The starting design is a 76-residue minibinder that lays two helices against the archaeal UPF0248 protein AKJ48_03970.

Target sequence: MGPRDILNKLKWHPDFSLKGAKITIIHRGAPDDKRVIKGEDITEIGSGFMHVGTGLEKVEIPYHRVLKVETPEKVIWERR

Starting design: QITLEEEDLTDEQWERIDARMDAFEDAYYAEVEKIAAGFSPALRRAFVLAASNVSYPIEKVMFKEMLREFGEEEAQ

Structure prediction before any mutation:
Amino acid sequence: MGPRDILNKLKWHPDFSLKGAKITIIHRGAPDDKRVIKGEDITEIGSGFMHVGTGLEKVEIPYHRVLKVETPEKVIWERR
Amino acid sequence: QITLEEEDLTDEQWERIDARMDAFEDAYYAEVEKIAAGFSPALRRAFVLAASNVSYPIEKVMFKEMLREFGEEEAQ
């Protein structure tokens, strides 16, 4: 199960939510070369890429960059 | 032209995608650091962050082309 499947689970599964979720990605230049994306900022779960934000600030981030997905309660996916 | 879908990719094909993305990132950021070599710390940080944001659309094109490549390999 990859990051896309986990994000779809957060969006659609009744026991989970994108709200409050945190998605950690590799992002060179940021502190520790990582960025945390809030689940509520994900606007589309696309093929190969998640869409974050809207309008002129929208970015498409490859699932390849995802290191960890967590809810407020626990880590639900982590790249090895 | 045959293009695979993401859900049709084998573990081997995913490994090839990851390897090519890693190779691109290594080359890309090596060039970014060469350009930034004389920058102040603040300018370097701003430049590297901007370069990181630019890399995402490039990786999107690479991913789509690799799906096309793999589809052509399977059709042979």

All structures, and all verdicts on whether a substitution helps, hurts or makes no difference, are computed rather than measured.

The binder's first helix meets target His64 through Asp18, Met21 and Asp22, while its Glu25 pairs with target Arg28 and Arg65. The second helix runs from the target's His27–Ala30 loop, past Arg65, to the target strands bearing Phe49, Glu60 and Pro62.

The first variant combines Y29F and S52D. Binder Tyr29 rests on target Arg28, and binder Ser52 hydrogen-bonds to that arginine's backbone. Predicted binding is stronger, and the variant becomes the parent sequence, the basis for further substitutions. Phe29 keeps the ring contact, while Asp52 hydrogen-bonds to target His27 and forms a salt bridge with target Arg65. An acid plausibly suits this basic patch, though the two changes are not separated.

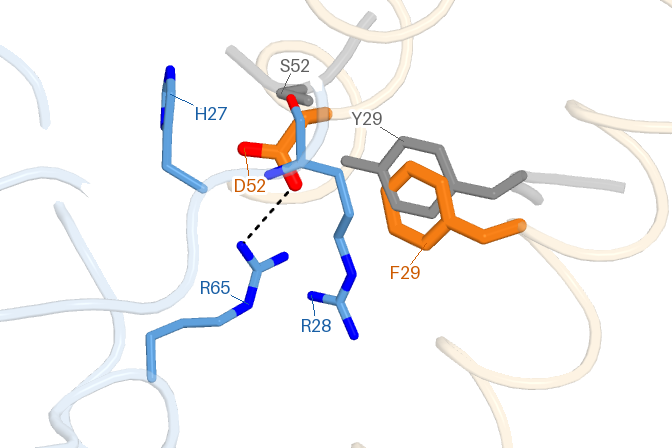
S52D and Y29F beside target His27, Arg28 and Arg65, with old side chains gray, new ones orange and target residues blue. Only one of the repeated predictions is pictured each time, with dashes for its possible hydrogen bonds; a bond that most other predictions lack is treated as absent in the text.

E6N and D18P alter a loop glutamate that engages target Arg4, Ser47 and Gly48, and an aspartate now grazing target His64. The variant scores below the parent sequence. The shorter, neutral Asn6 holds none of the glutamate's contacts, and Pro18 may also strain the first helix.

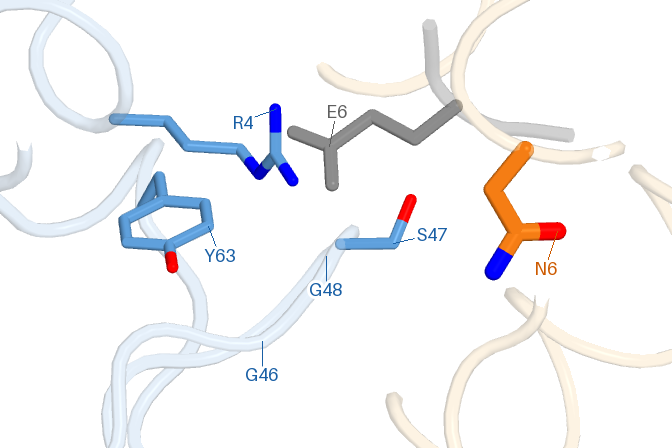
E6N near target Arg4, Ser47 and Gly48.

M21F and V48I enlarge two hydrophobic residues: Met21 lies against target His64, and Val48 against target Arg28 and Gly29. The modelled interaction gets stronger, and both are kept. Phe21 also reaches target Pro62, while Ile48 retains the same partners, so fuller packing is a likely explanation.

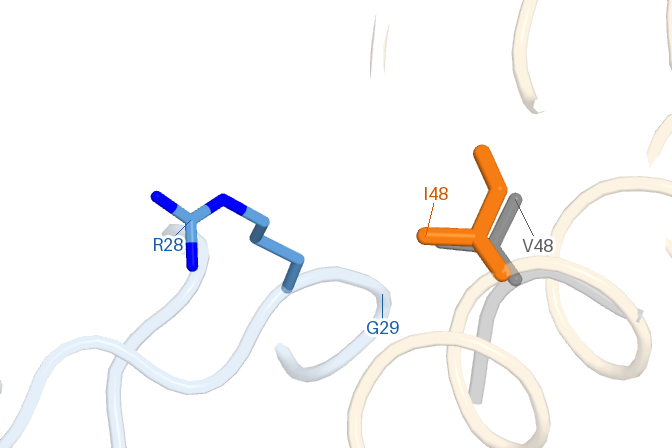
V48I beside target Arg28 and Gly29.

Q1F and E7W put aromatics in the binder's opening loop, where Gln1 brushes target Trp12 and Glu7 has no regular partner. Predicted binding is essentially unchanged, and neither is kept. Phe1 finds no lasting contact and Trp7 only skims target Arg4, so the rings seem to bury little surface.

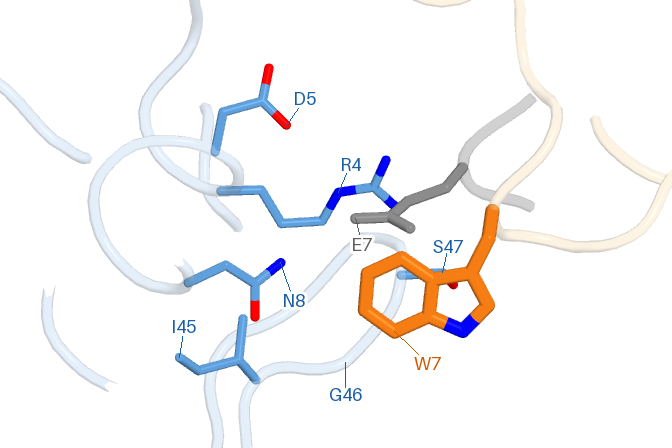
E7W near target Arg4, Asp5 and Ser47.

I2P replaces a loop residue resting on target Trp12, and A27E changes a first-helix position outside the interface. This variant outperforms the parent sequence in silico and replaces it. Neither new residue holds a target contact, leaving the gain unexplained.

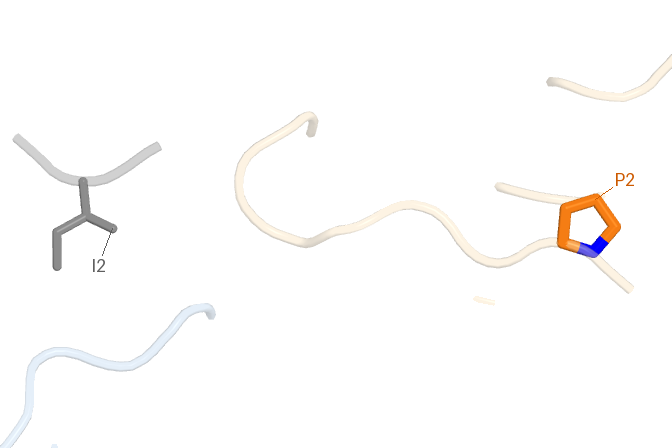
I2P, with the old binder laid onto the new pose and no target residue close enough to draw.

W14N, L49W and S55E come together. Binder Trp14 grazes target Ser47 and Gly48, Leu49 sits on target Gly29, and Ser55 hydrogen-bonds to target Arg65. The result is far inferior by the score. Yet Trp49 spreads over target His27, Gly29 and Ala30, and Glu55 pairs with target Arg65. Asn14 loses touch with the target and binder Ile48 leaves target Gly29, possibly through crowding, but the contacts give no clear cause.

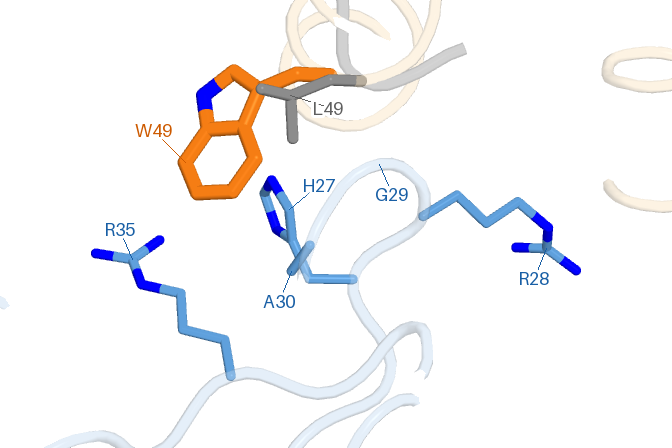
L49W against the target loop from His27 to Ala30.

E7K, E25R, F29Y and L49D affect both charge and packing. Glu7 now pairs with target Arg4, and Glu25 with target Arg28 and Arg65; Phe29 and Leu49 lie on target Arg28 and Gly29, respectively. Predicted binding is much weaker. Tyr29 keeps its contact, Arg25 bonds to target His64 and Asp49 to target His27, but the glutamates' salt bridges are gone. Positive charge facing the target's arginines is probably costly.

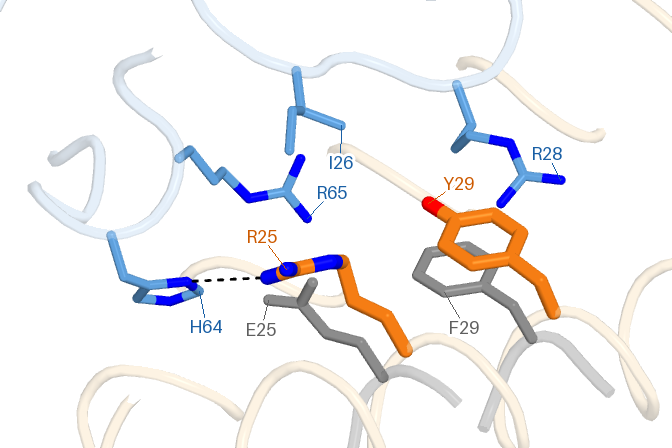
E25R and F29Y near target Arg28, His64 and Arg65.

Q13H changes a residue with no target partner, and L49S shrinks the leucine on target Gly29. The variant scores about level with the parent sequence, which stays as it is. Ser49 hydrogen-bonds to target His27 and, backbone to backbone, to target Arg28, perhaps just offsetting the lost hydrophobic bulk.

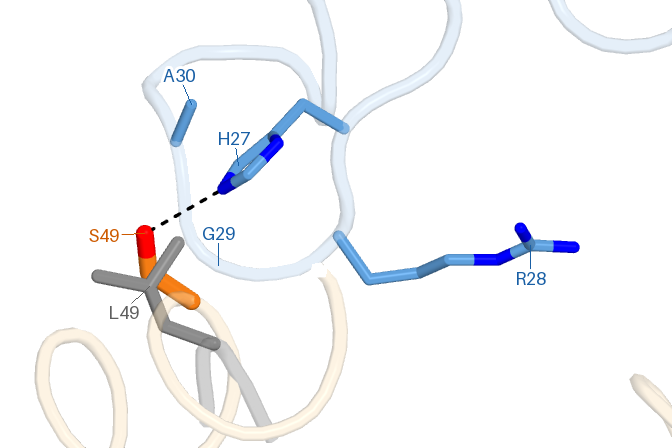
L49S beside target His27, Arg28 and Gly29.

D52I and K60H replace the aspartate held among target His27, Arg28 and Arg65, and the lysine that lies on target Phe49 and pairs with target Glu60. The modelled interaction gets far weaker. The binder cannot be placed reliably, so its new contacts are unknown; removing charge pairs at two sites is a plausible cause.

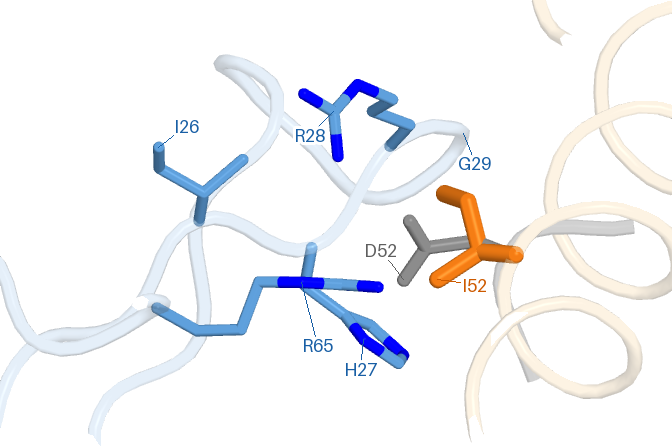
D52I, with the variant laid onto the earlier design's pose, near target His27, Arg28 and Arg65.

Another variant carries E5N, L49S, A50R and E59N. Binder Glu5 and Ala50 have no regular partners, Leu49 covers target Gly29, and Glu59 pairs with target Arg65. It scores above the parent sequence, and all four carry forward. Ser49 again bonds to the target loop, while Asn59 hydrogen-bonds to target Arg65 and nestles against target Phe49 and Pro62. Binder Trp14 also settles onto target Ser47 and Gly48. Since L49S brings no gain alongside Q13H, Asn59 is a reasonable candidate, although Asn5 and Arg50 could act without touching the target.

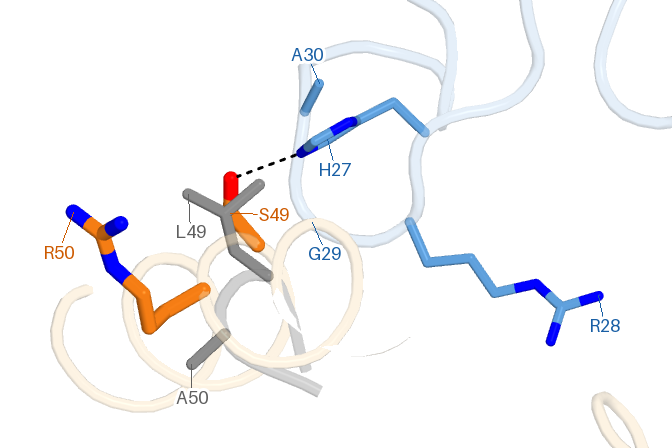
L49S and A50R by the target loop from His27 to Ala30.

W14S, R45Q, I48Q and D52S introduce neutral polar residues. Trp14 covers target Ser47 and Gly48, Arg45 brushes target Gly29, Ile48 lies on target Arg28 and Gly29, and Asp52 links target His27, Arg28 and Arg65. The variant underperforms heavily in silico. Ser14 and Gln45 lack lasting contacts, Gln48 only skims the target loop, and Ser52 stays on that loop without a salt bridge. Lost packing and lost charge may both contribute.

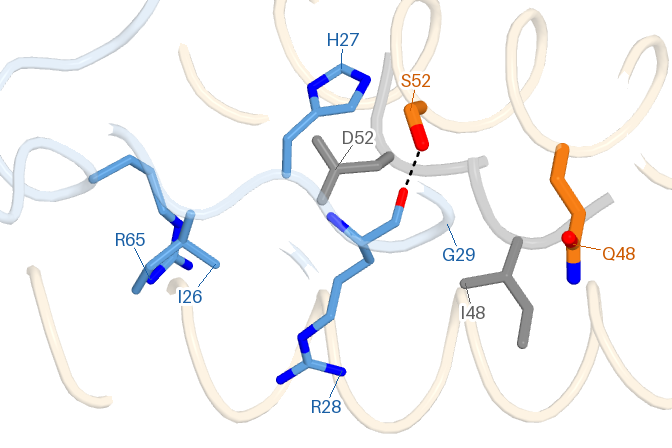
D52S and I48Q near target His27, Arg28, Gly29 and Arg65.

D52F and S55D change two partners of target Arg65, the salt-bridging Asp52 and the hydrogen-bonding Ser55. Predicted binding is far weaker, and no dependable arrangement of the complex emerges. A bulky ring may fit this polar site poorly, and an acid one helical turn away apparently cannot compensate.

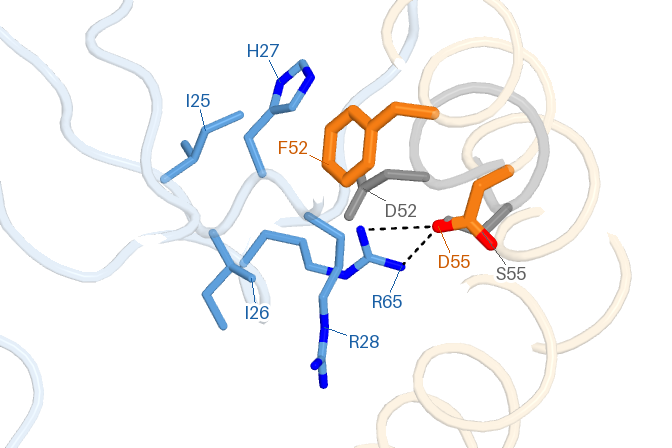
D52F and S55D near target His27, Arg28 and Arg65.

In the variant with E7G, D18E, E25G and F29M, the outgoing Glu7 is currently unpaired, Asp18 grazes target His64, Glu25 pairs with target Arg65, and Phe29 rests on target Arg28. It scores far below the parent sequence. Glu18 and Met29 lie against their predecessors' partners, but Gly25 forms no salt bridge and binder Asp52 loses target His27. Glycine may also loosen the first helix.

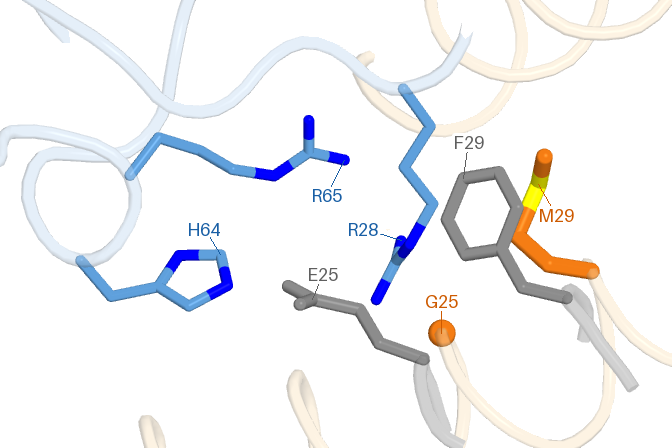
E25G and F29M near target Arg28, His64 and Arg65.

E6Q, E25L and I48S alter residues that meet target Ser47, Arg65 and the Arg28–Gly29 stretch, respectively. The modelled interaction weakens sharply. Gln6 keeps its hydrogen bond, but Leu25 touches target Arg65 without balancing its charge, and Ser48 hardly reaches the target loop. Those two losses are the likelier causes.

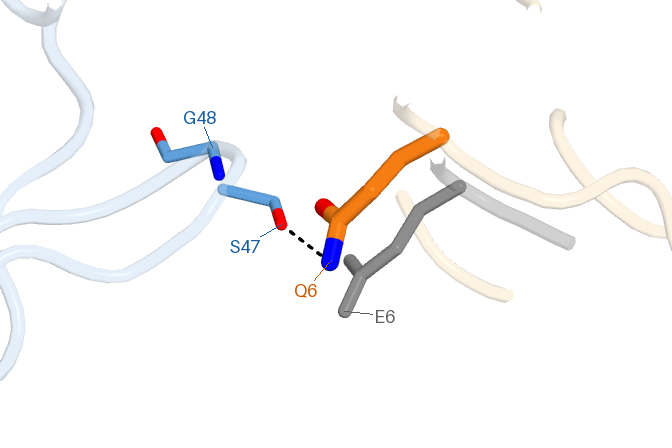
E6Q beside target Ser47 and Gly48.

E25I, D52G, S55T and Y56F all surround target Arg65: Glu25 and Asp52 pair with it, Ser55 hydrogen-bonds to it, and Tyr56 lies across it and target Ile61 and Pro62. By the score, this variant is greatly inferior. Phe56 preserves the ring contacts, while the other three barely reach the target, which points to the dismantled polar network.

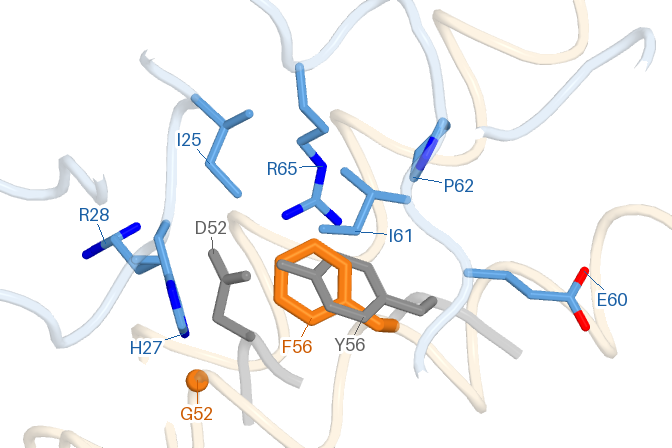
Y56F and D52G among target His27, Ile61, Pro62 and Arg65.

N53T and G71A change an asparagine that skims target His27 and Arg35, and a glycine outside the interface. Predicted binding holds about steady, and neither is adopted. Thr53 only brushes target His27 and Ala71 has no partner, consistent with peripheral roles.

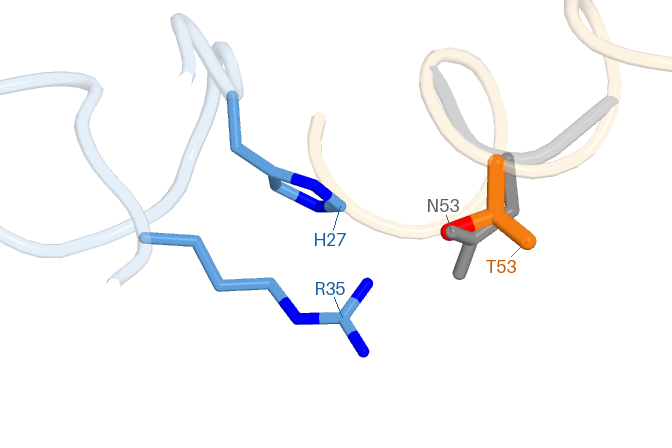
N53T near target His27 and Arg35.

E6V and N59D replace the glutamate bonded to target Ser47 and the asparagine touching target Phe49, Pro62 and Arg65. The variant scores far lower, even though Asp59 gains a salt bridge to target Arg65. Val6 loses the hydrogen bond and binder Trp14 lifts off target Ser47 and Gly48, so a loosened edge of the interface may be responsible.

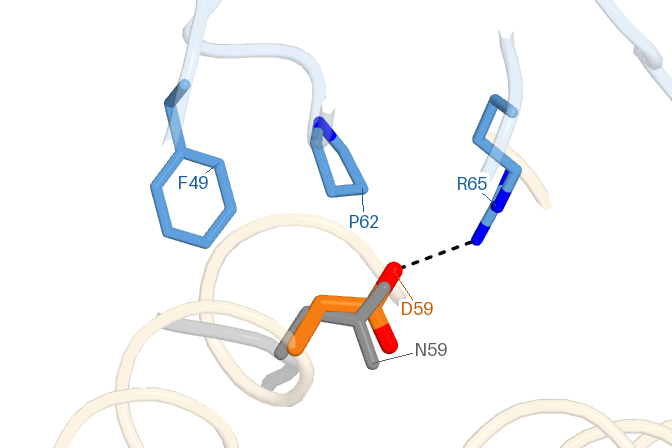
N59D beside target Phe49, Pro62 and Arg65.

E6N and I48D change the same glutamate on target Ser47 and the isoleucine over target Arg28 and Gly29. The modelled interaction gets much weaker. Asn6 loses contact, and Asp48 merely grazes target Gly29 without pairing with the neighbouring arginine. That spot appears to favor hydrophobic bulk over charge, though E6N may share the blame.

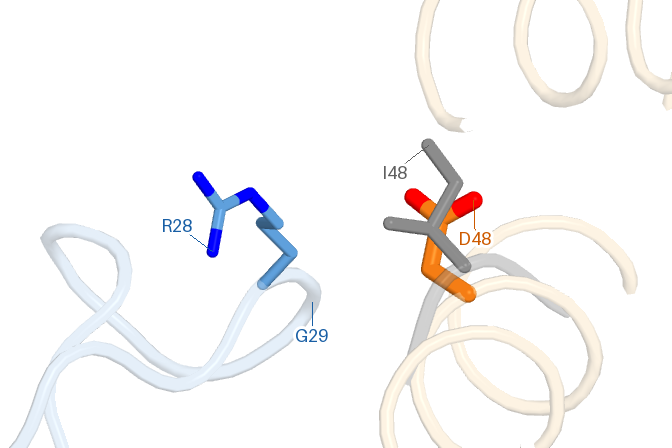
I48D beside target Arg28 and Gly29.

V32L, D52E and N53T alter a valine with no target contact, the aspartate linking target His27, Arg28 and Arg65, and the peripheral asparagine beside it. The variant is superior by the score, and all three are kept. Glu52 forms salt bridges with both target arginines, whereas Leu32 has no partner and Thr53 makes only glancing contacts. N53T shows no benefit alongside G71A, so the longer acid is the likeliest contributor, although it is not tested alone.

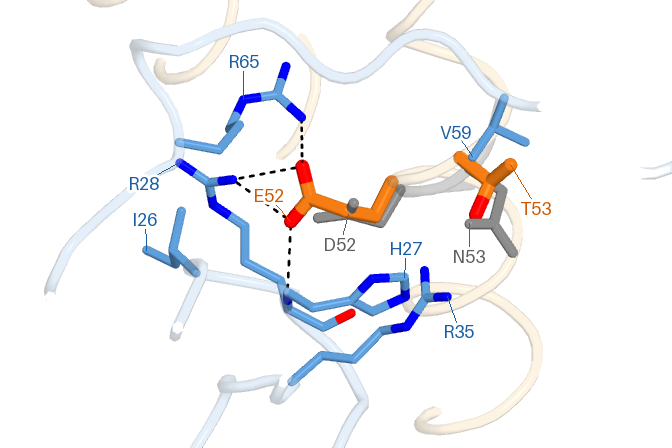
D52E and N53T near target His27, Arg28, Val59 and Arg65.

This variant is the best overall, with far stronger predicted binding than the starting design and a confidently modelled interface. It carries I2P, E5N, M21F, A27E, Y29F, V32L, V48I, L49S, A50R, S52E, N53T and E59N.

Final design: QPTLNEEDLTDEQWERIDARFDAFEDEYFAELEKIAAGFSPALRRAFISRAETVSYPINKVMFKEMLREFGEEEAQ

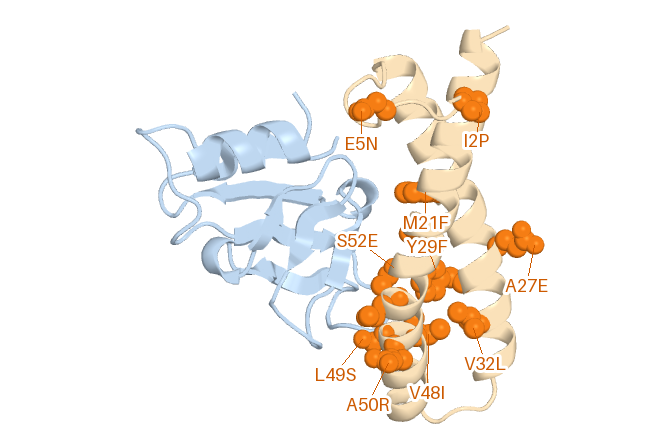
The whole final complex, with the target pale blue, the binder pale orange and side chains that differ from the start as orange spheres.

The predictions favor acids at binder positions 25 and 52, facing target Arg28 and Arg65, with Ser55 and Asn59 adding hydrogen bonds to the latter. Around this polar centre they favor hydrophobic cover: Phe21 on target His64, Phe29 and Ile48 on the target's Arg28–Gly29 stretch, a ring at position 56 over target Ile61 and Pro62, and Phe63 on target Phe49. Binder Ser49 fits the target's His27 loop, Asp18 and Asp22 bond to target His64, and Lys60 pairs with target Glu60. Binder Glu6 and Trp14 hold the edge at target Ser47 and Gly48.

Because the substitutions come in groups, single-position preferences remain inferences. The predictions disfavor variants that remove the acid at binder position 25 or 52, make position 48 polar, or replace Glu6, Trp14 or Ser55, even when a new salt bridge appears in exchange.